# Recognition of a helical surface on Cmr5 by a nanobody

The starting design was a nanobody that lay against the helices of Cmr5, a bacterial protein of type III-B CRISPR systems, using its three CDR loops and part of its framework. All structures and changes in binding described here were computed, not measured.

Target sequence: MTTRTESQQTLDQRRAQHAWQAIEKLDRFSNQQRDEYAREAKKLPVRIMASGLGQALAFICAKASDKKETLSQLHRDLTDWVLNGRGLKGAAPESLLQSVFRGDADFMRRATNEVLAYLQWLNRFAEAKGLGKSND

Starting nanobody: EVQLVESGGGLVQPGRSLTLSCAASGFISDDDMMGWYRQAPGKQRELVAAILDTLPMYADSVKGRFTISRDNAKNSIYLQMNSLRPEDTALYYCAAWIRSGLSGTDYWGQGTQVTVSS

A model of the two together, with the target as the first chain:
């Protein structure tokens, strides 16, 4: 019980730390692949607001099946944070997309809020490292 | 409204140390992130170190050499830079991200020059 007071981070600190590490782990990808990850992560909040979390996740998973390993990594990073880091109990513990499809409205709402909060950090750190720039 | 003022930059020899300071005017809560960016000539601005409440985070290029700290009483953050290298030469900016719910507003200082040269 005593360890909780000495080392406990706030929830938002845990989000930031996880997101920082997720961006740092992209070093195994090429510059083009890292930019792809960052661009899709940046678009994701708008997709969620427009069509909901389930459709937004289905979109990135569908794009990942075209051999875009970074979009699979993005889905895994979101899955890991929501189900393992934050600890929401999903019906499909290895897939946030499947947990959303199998979950009730409460899970959907909590997962949506958590993904949006996490993405603020993920996108801040991606932008801070110069990822996702393109000719717009 | 937040204003950020950096100080402590200068010319130093390789291997030496400097401490940068950033004083904020206006309210910054413990839940707001502050950090240090740098921009070398001809390069993009990069995040060097950030602090969220008591949690420091560092770019790999400065881990073990730089230490970020925060003094809430003085509404300030600091960057202790040890074992400085010529590659650390840059204009160093203080930044703050002030959150309002799920959104936020970024504030930037004017920058302080650090030059590492023999």
């Amino acid at each position: 019980m005593t360890t909780r007071t000495e080392s406990q981070q706030t929830l938002d600190q845990r989000r930031a730390q996880h997101a920082w590490q997720a961006i740092e782990k992209l070093d195994r990808f090429s510059n083009q692949q890292r930019d792809e990850y960052a661009r899709e992560a940046k678009k994701l909040p708008v997709r969620i607001m427009a069509s909901g979390l389930g459709q937004a996740l289905a979109f990135i998973c569908a794009k990942a099946s075209d051999k875009k390993e970074t979009l699979s990594q993005l889905h895994r990073d979101l899955t890991d944070w929501v189900l393992n880091g934050r600890g929401l109990k999903g019906a499909a513990p290895e897939s946030l997309l499947q947990s959303v499809f199998r979950g009730d409205a409460d899970f959907m709402r909590r997962a949506t809020n958590e993904v949006l909060a996490y993405l603020q950090w993920l996108n801040r750190f991606a932008e801070a490292k110069g990822l996702g720039k393109s000719n717009d | 409204e937040v204003q950020l003022v950096e100080s402590g930059g200068g010319l130093v020899q390789p291997g030496r140390s400097l401490t940068l300071s950033c004083a904020a005017s206006g309210f910054i809560s413990d839940d707001d992130m502050m950090g240090w960016y740098r921009q070398a000539p001809g390069k993009q601005r990069e995040l060097v170190a950030a602090i969220l409440d008591t949690l420091p985070m560092y770019a790999d290029s400065v881990k073990g050499r730089f230490t970020i700290s925060r003094d809430n009483a003085k509404n300030s953050i600091y960057l202790q830079m040890n074992s400085l290298r010529p590659e650390d030469t840059a204009l160093y900016y203080c930044a703050a991200w002030i959150r309002s719910g799920l959104s936020g507003t970024d504030y930037w200082g004017q920058g302080t020059q650090v030059t590492v040269s023999s």

Residues are numbered sequentially along each chain, not by an antibody scheme.

The target presented an aromatic patch formed by W20, W121 and F125. The binder covered it with M33 from CDR1, L47 from the framework, and L52 and M57 from CDR2. Alongside, CDR3 laid W97 against target Q120, W121 and R124, while its R99 and D106 formed salt bridges with target D12 and R124, respectively. Each step was made on the baseline, the best design up to that point, and compared with it.

## The loops around target Q13 and W121

The first step combined L52S/R99G. Binder L52 had packed against target Q13 and W121, with a backbone hydrogen bond to Q13, and binder R99 had paired with target D12 and hydrogen-bonded to Q120. Versus the baseline, the variant was predicted to bind about equally well, and it was not carried forward. The pose shifted: S52 only grazed target Q13, G99 made a backbone hydrogen bond to target R124, and binder M57 left target F125. New contacts from binder Q44, R45 and L55 may have offset the losses.

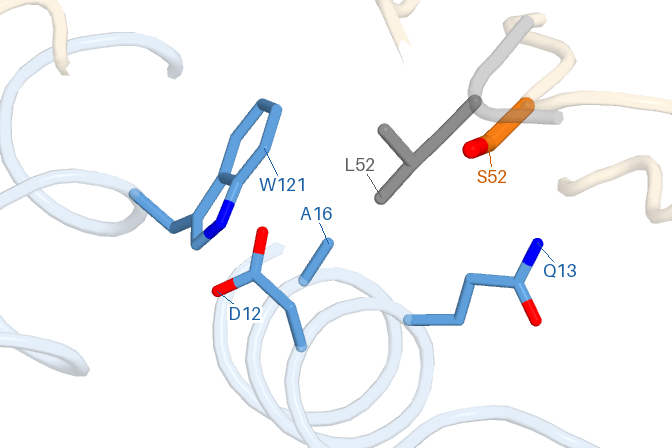
L52S near target Q13 and W121, with the old side chain in gray, the new one in orange and target residues in blue. Only one of the repeated predictions is pictured each time, with dashes for its possible hydrogen bonds; a bond that most other predictions lack is treated as absent in the text.

M33G/L52N/L55T altered the binder methionine lying on target W121, R124 and F125, together with the leucines resting on target Q13. The combination was predicted to impair binding. The variant could not be placed reliably on the target, but exchanging large nonpolar side chains for glycine and small polar ones probably left the aromatic patch poorly covered.

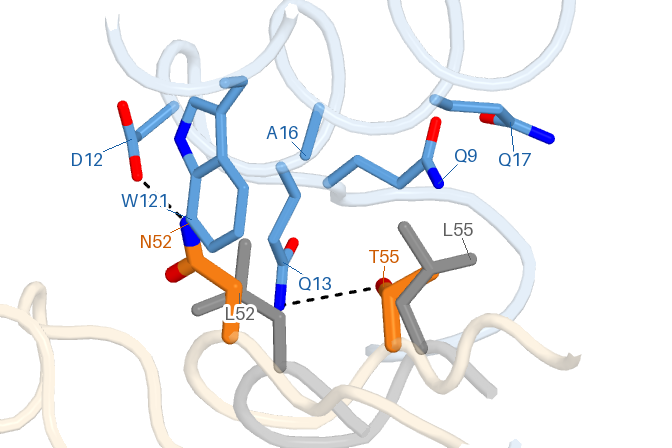
L52N and L55T beside target Q13, Q17 and W121.

## CDR3 and the margins of CDR2

In Y58K/A59Q/D106R, binder Y58 and A59 had only brushed target W20, whereas D106 had paired with target R124. When these substitutions entered the baseline, predicted binding declined. No dependable pose emerged. An arginine facing target R124 would turn attraction into repulsion, although the CDR2 changes may also have contributed.

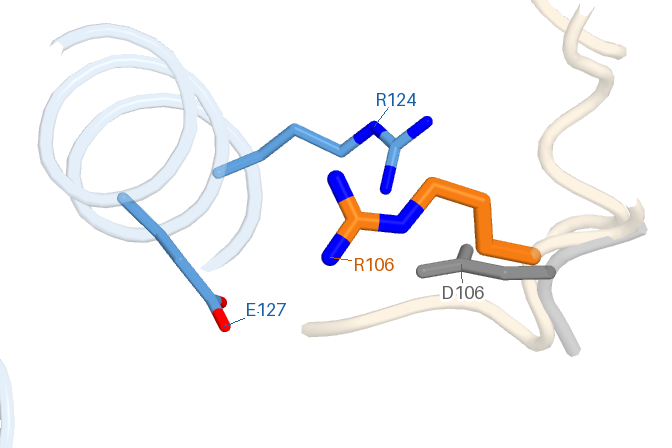
D106R near target R124 and E127, with the variant laid onto the earlier design's pose.

Y58W/R99Q changed the same tyrosine at the edge of target W20, along with the arginine that reached target D12 and Q120. This variant was modelled as a weaker binder than the baseline, and its placement was uncertain. Losing the salt bridge seemed an incomplete explanation, since the variant containing R99G had held level; the bulkier ring at position 58 may have fitted poorly.

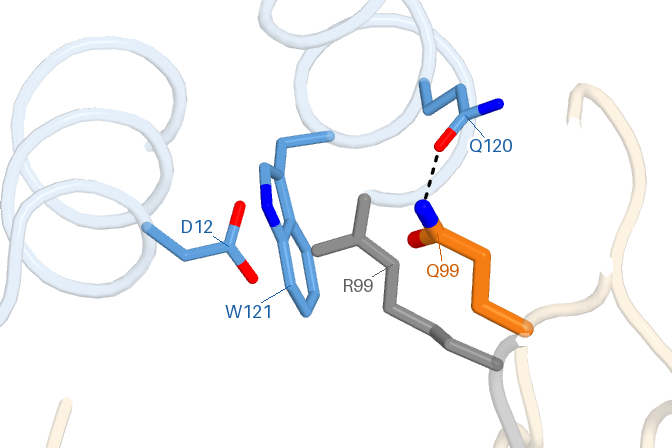
R99Q with target D12, Q120 and W121.

The next step was D53H/L102Y. Binder D53 had made scant contact with target Q13, while L102 had rested on target A117 and formed a backbone hydrogen bond to Q120. The pair was expected to impair binding. A tyrosine might have been too large for the leucine's place against the helix, but no reliable structure was available to support that reading.

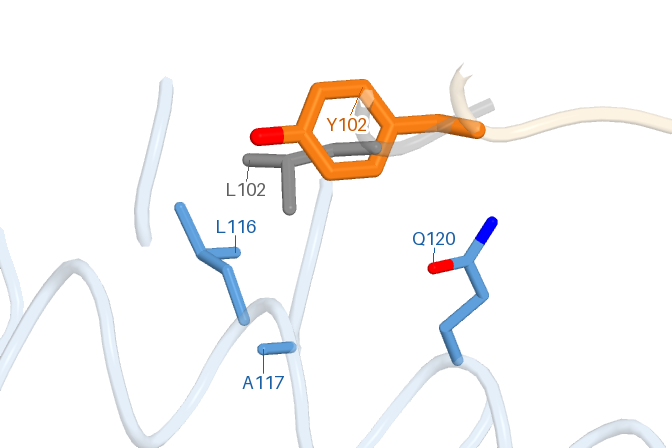
L102Y beside target L116, A117 and Q120.

D53E/Y58K/A59K involved only light contacts, those of binder D53 with target Q13 and of binder Y58 and A59 with target W20. With these substitutions, computed binding fell. The lysines might have been expected to suit the nearby target acids E24 and D27, yet no clear pose formed, and the original contacts did not explain the loss.

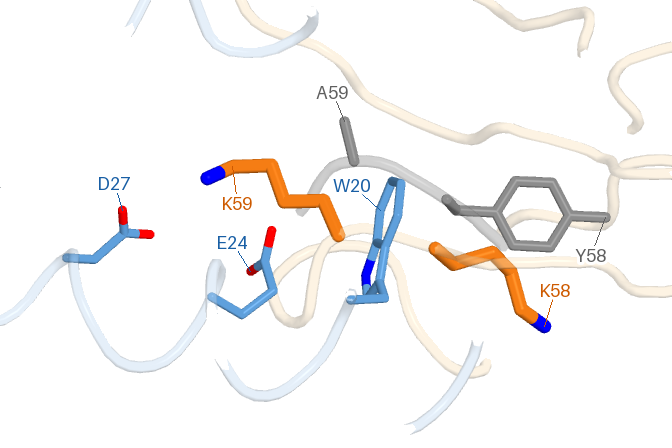
A59K and Y58K near target W20, E24 and D27.

D53G/W97R removed the binder aspartate that skimmed target Q13 and replaced the tryptophan lying across target Q120, W121 and R124. Against the baseline, this was predicted to be the weaker binder. Its pose was unresolved. Plausibly, arginine gave up a broad packing surface while bringing positive charge close to target R124, and glycine may also have loosened CDR2.

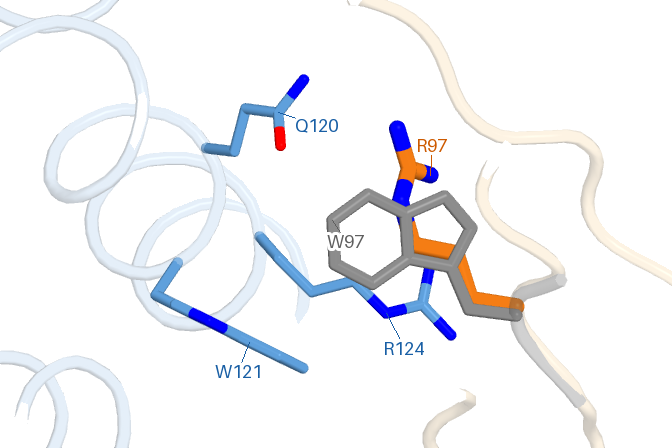
W97R among target Q120, W121 and R124, with the variant superimposed on the earlier design's pose.

T54L/R99K/D106L changed a binder threonine in slight contact with target Q13, plus the partners of target D12 and R124. Once they were introduced, modelled binding declined. No trustworthy placement was found. Lysine kept the charge at position 99, but leucine could not pair with target R124, one possible cost among the three changes.

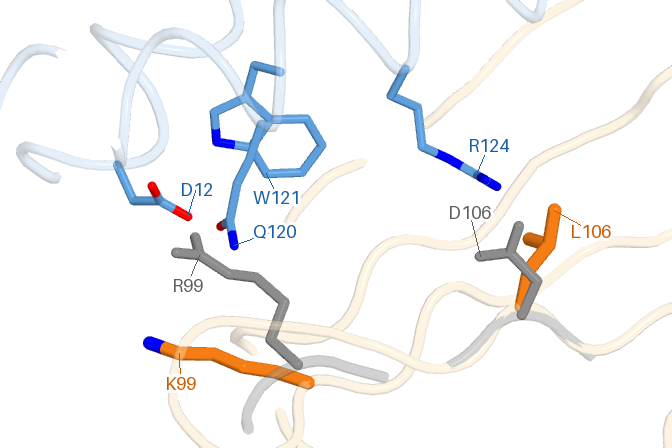
R99K and D106L near target D12 and R124, with the variant laid onto the earlier design's pose.

## The surface over target W20 and F125

In M57Y/Y58S/S103N, binder M57 had nestled against target A16, W20 and F125, while Y58 and S103 had lightly touched target W20 and Q120, respectively. The set was predicted to weaken binding. The model did not settle on a pose; a rigid tyrosine ring may have been unable to fit where the flexible methionine had.

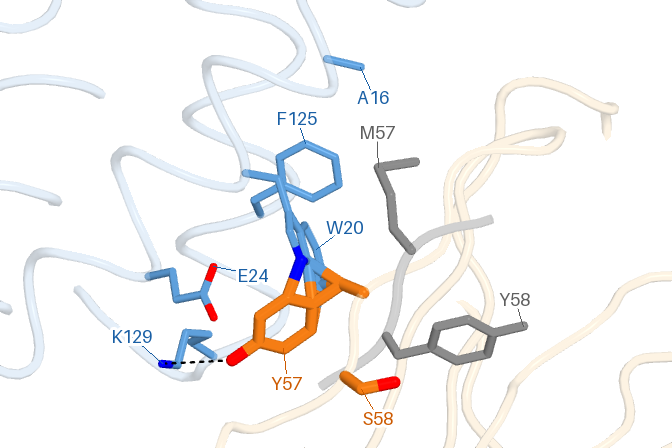
M57Y and Y58S with target A16, W20 and F125.

M33I/M57L/D106T replaced both binder methionines that met target F125, as well as the aspartate paired with target R124. Relative to the baseline, the variant was computed to bind more weakly. Its contacts could not be assigned. The lost charge pair or the branching of isoleucine close to the backbone could have been responsible, but the effects were not separable.

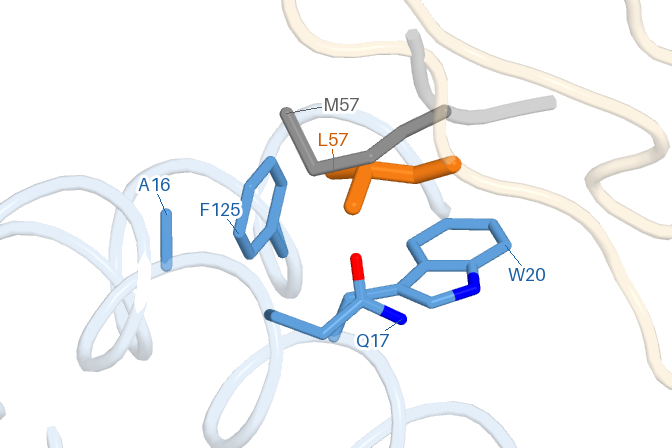
M57L among target A16, Q17, W20 and F125.

D53L/M57V altered the marginal contact with target Q13 and the methionine on target A16, W20 and F125. When the pair was placed in the baseline, predicted binding dropped. No convincing pose resulted. Valine may have been too short to reach the target's rings, and leucine at position 53 may have remained exposed to solvent.

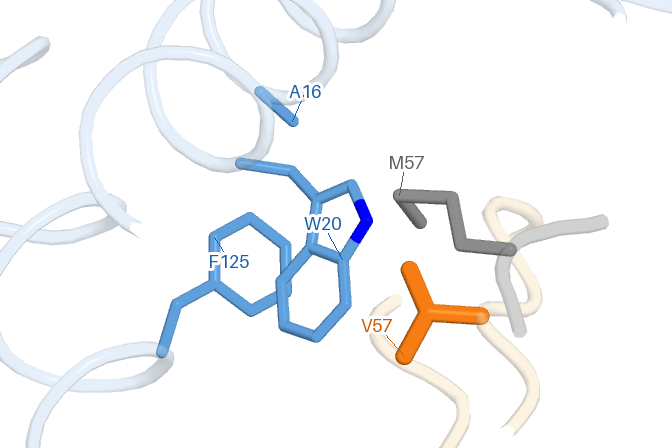
M57V beside target A16, W20 and F125.

M33L/M57L/Y58M changed binder M33, on target W121, R124 and F125; binder M57, on target A16, W20 and F125; and binder Y58, at the fringe of target W20. The combination was predicted to improve binding and became the baseline.

Both leucines packed against target F125, and L57 also met target W20. Binder M58 formed a backbone hydrogen bond to W20, and binder D60 gained one to target E24. Leucine is nonpolar like methionine but less flexible, and the new bonds suggested that CDR2 had seated more closely. No single substitution could take the credit; M57L had also been part of a variant predicted to be weaker.

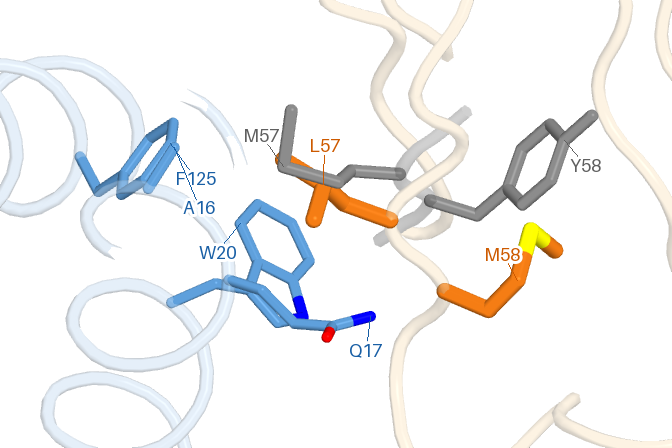
M57L and Y58M with target Q17, W20 and F125.

M58Y/S100R/T105E restored tyrosine where the binder backbone now bonded to target W20, and changed two CDR3 residues that had no persistent target contact. Versus the new baseline, this was predicted to be the weaker binder. Y58 only grazed target W20 and E24, without the hydrogen bond, while R100 and E105 still made no lasting contact. This pointed to position 58, although the added charges could have acted indirectly.

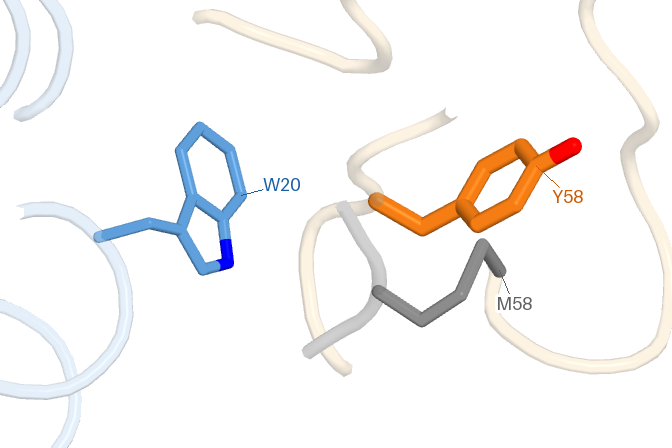
M58Y beside target W20.

## Target W20 and the helix bearing R124

In A50M/R99Y, binder A50 had packed against target W20, and binder R99, in the baseline's current pose, lay close to the like-charged target R124. The pair was predicted to improve binding greatly and was carried forward.

M50 kept the contact with target W20, and Y99 packed against R124, while binder W97 left R124 and gained target A128. Tyrosine probably relieved repulsion and offered a flat face to the arginine, and methionine may have covered more of the target's tryptophan than alanine could. Their separate shares of the gain were unknown.

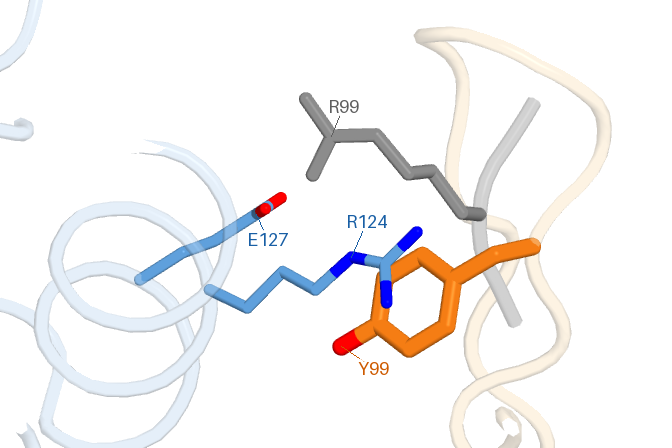
R99Y near target R124 and E127.

A59Y/W97K changed a binder alanine in glancing contact with target W20 and E24, and the tryptophan now resting on target E127 and A128. When these entered the baseline, predicted binding declined sharply, and they were not kept. No reliable pose remained. As with W97R, exchanging a broad ring for a flexible cation probably cost packing, though tyrosine may also have crowded position 59.

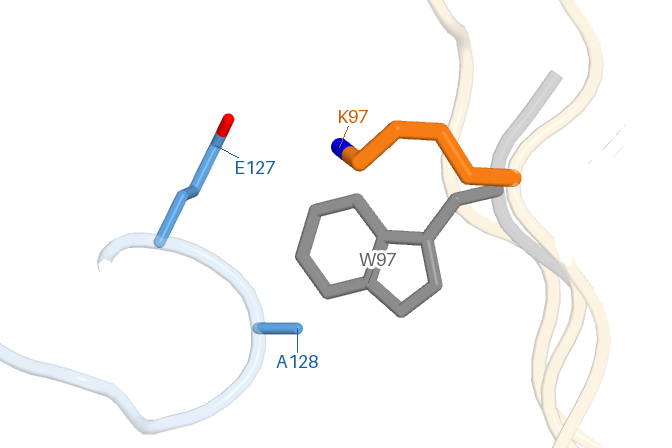
W97K near target E127 and A128, with the variant overlaid on the earlier design's pose.

## The interface as a whole

The best design in the series carried M33L/A50M/M57L/Y58M/R99Y. It was predicted to bind far better than the start, with a confidently modelled interface, although binder D31 and D60 lay near the like-charged target D12 and E24.

Final nanobody: EVQLVESGGGLVQPGRSLTLSCAASGFISDDDLMGWYRQAPGKQRELVAMILDTLPLMADSVKGRFTISRDNAKNSIYLQMNSLRPEDTALYYCAAWIYSGLSGTDYWGQGTQVTVSS

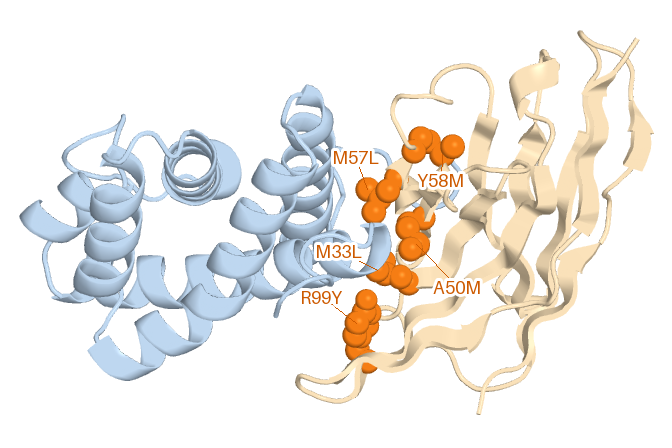
The final complex, with the target in pale blue, the binder in pale orange and side chains that differ from the start as orange spheres.

The predictions favored a nonpolar cover over the target's aromatic patch: binder L33 and L52 on W121, L33 and L57 on F125, and L47, M50 and L57 on W20. At its edge they favored methionine at binder position 58, with a backbone hydrogen bond to target W20. In CDR3 they favored aromatic side chains, with Y99 against target R124 and W97 against target E127 and A128.

The changes to avoid were less certain, because every substitution came with others. Predicted binding fell in variants with glycine or isoleucine at binder position 33, valine or tyrosine at 57, larger residues in place of A59, a positive charge at 97, or a replacement for D106. Overall, the models preferred well-fitted leucines and methionines over the target's rings, and aromatic surface in place of positive charge beside target R124.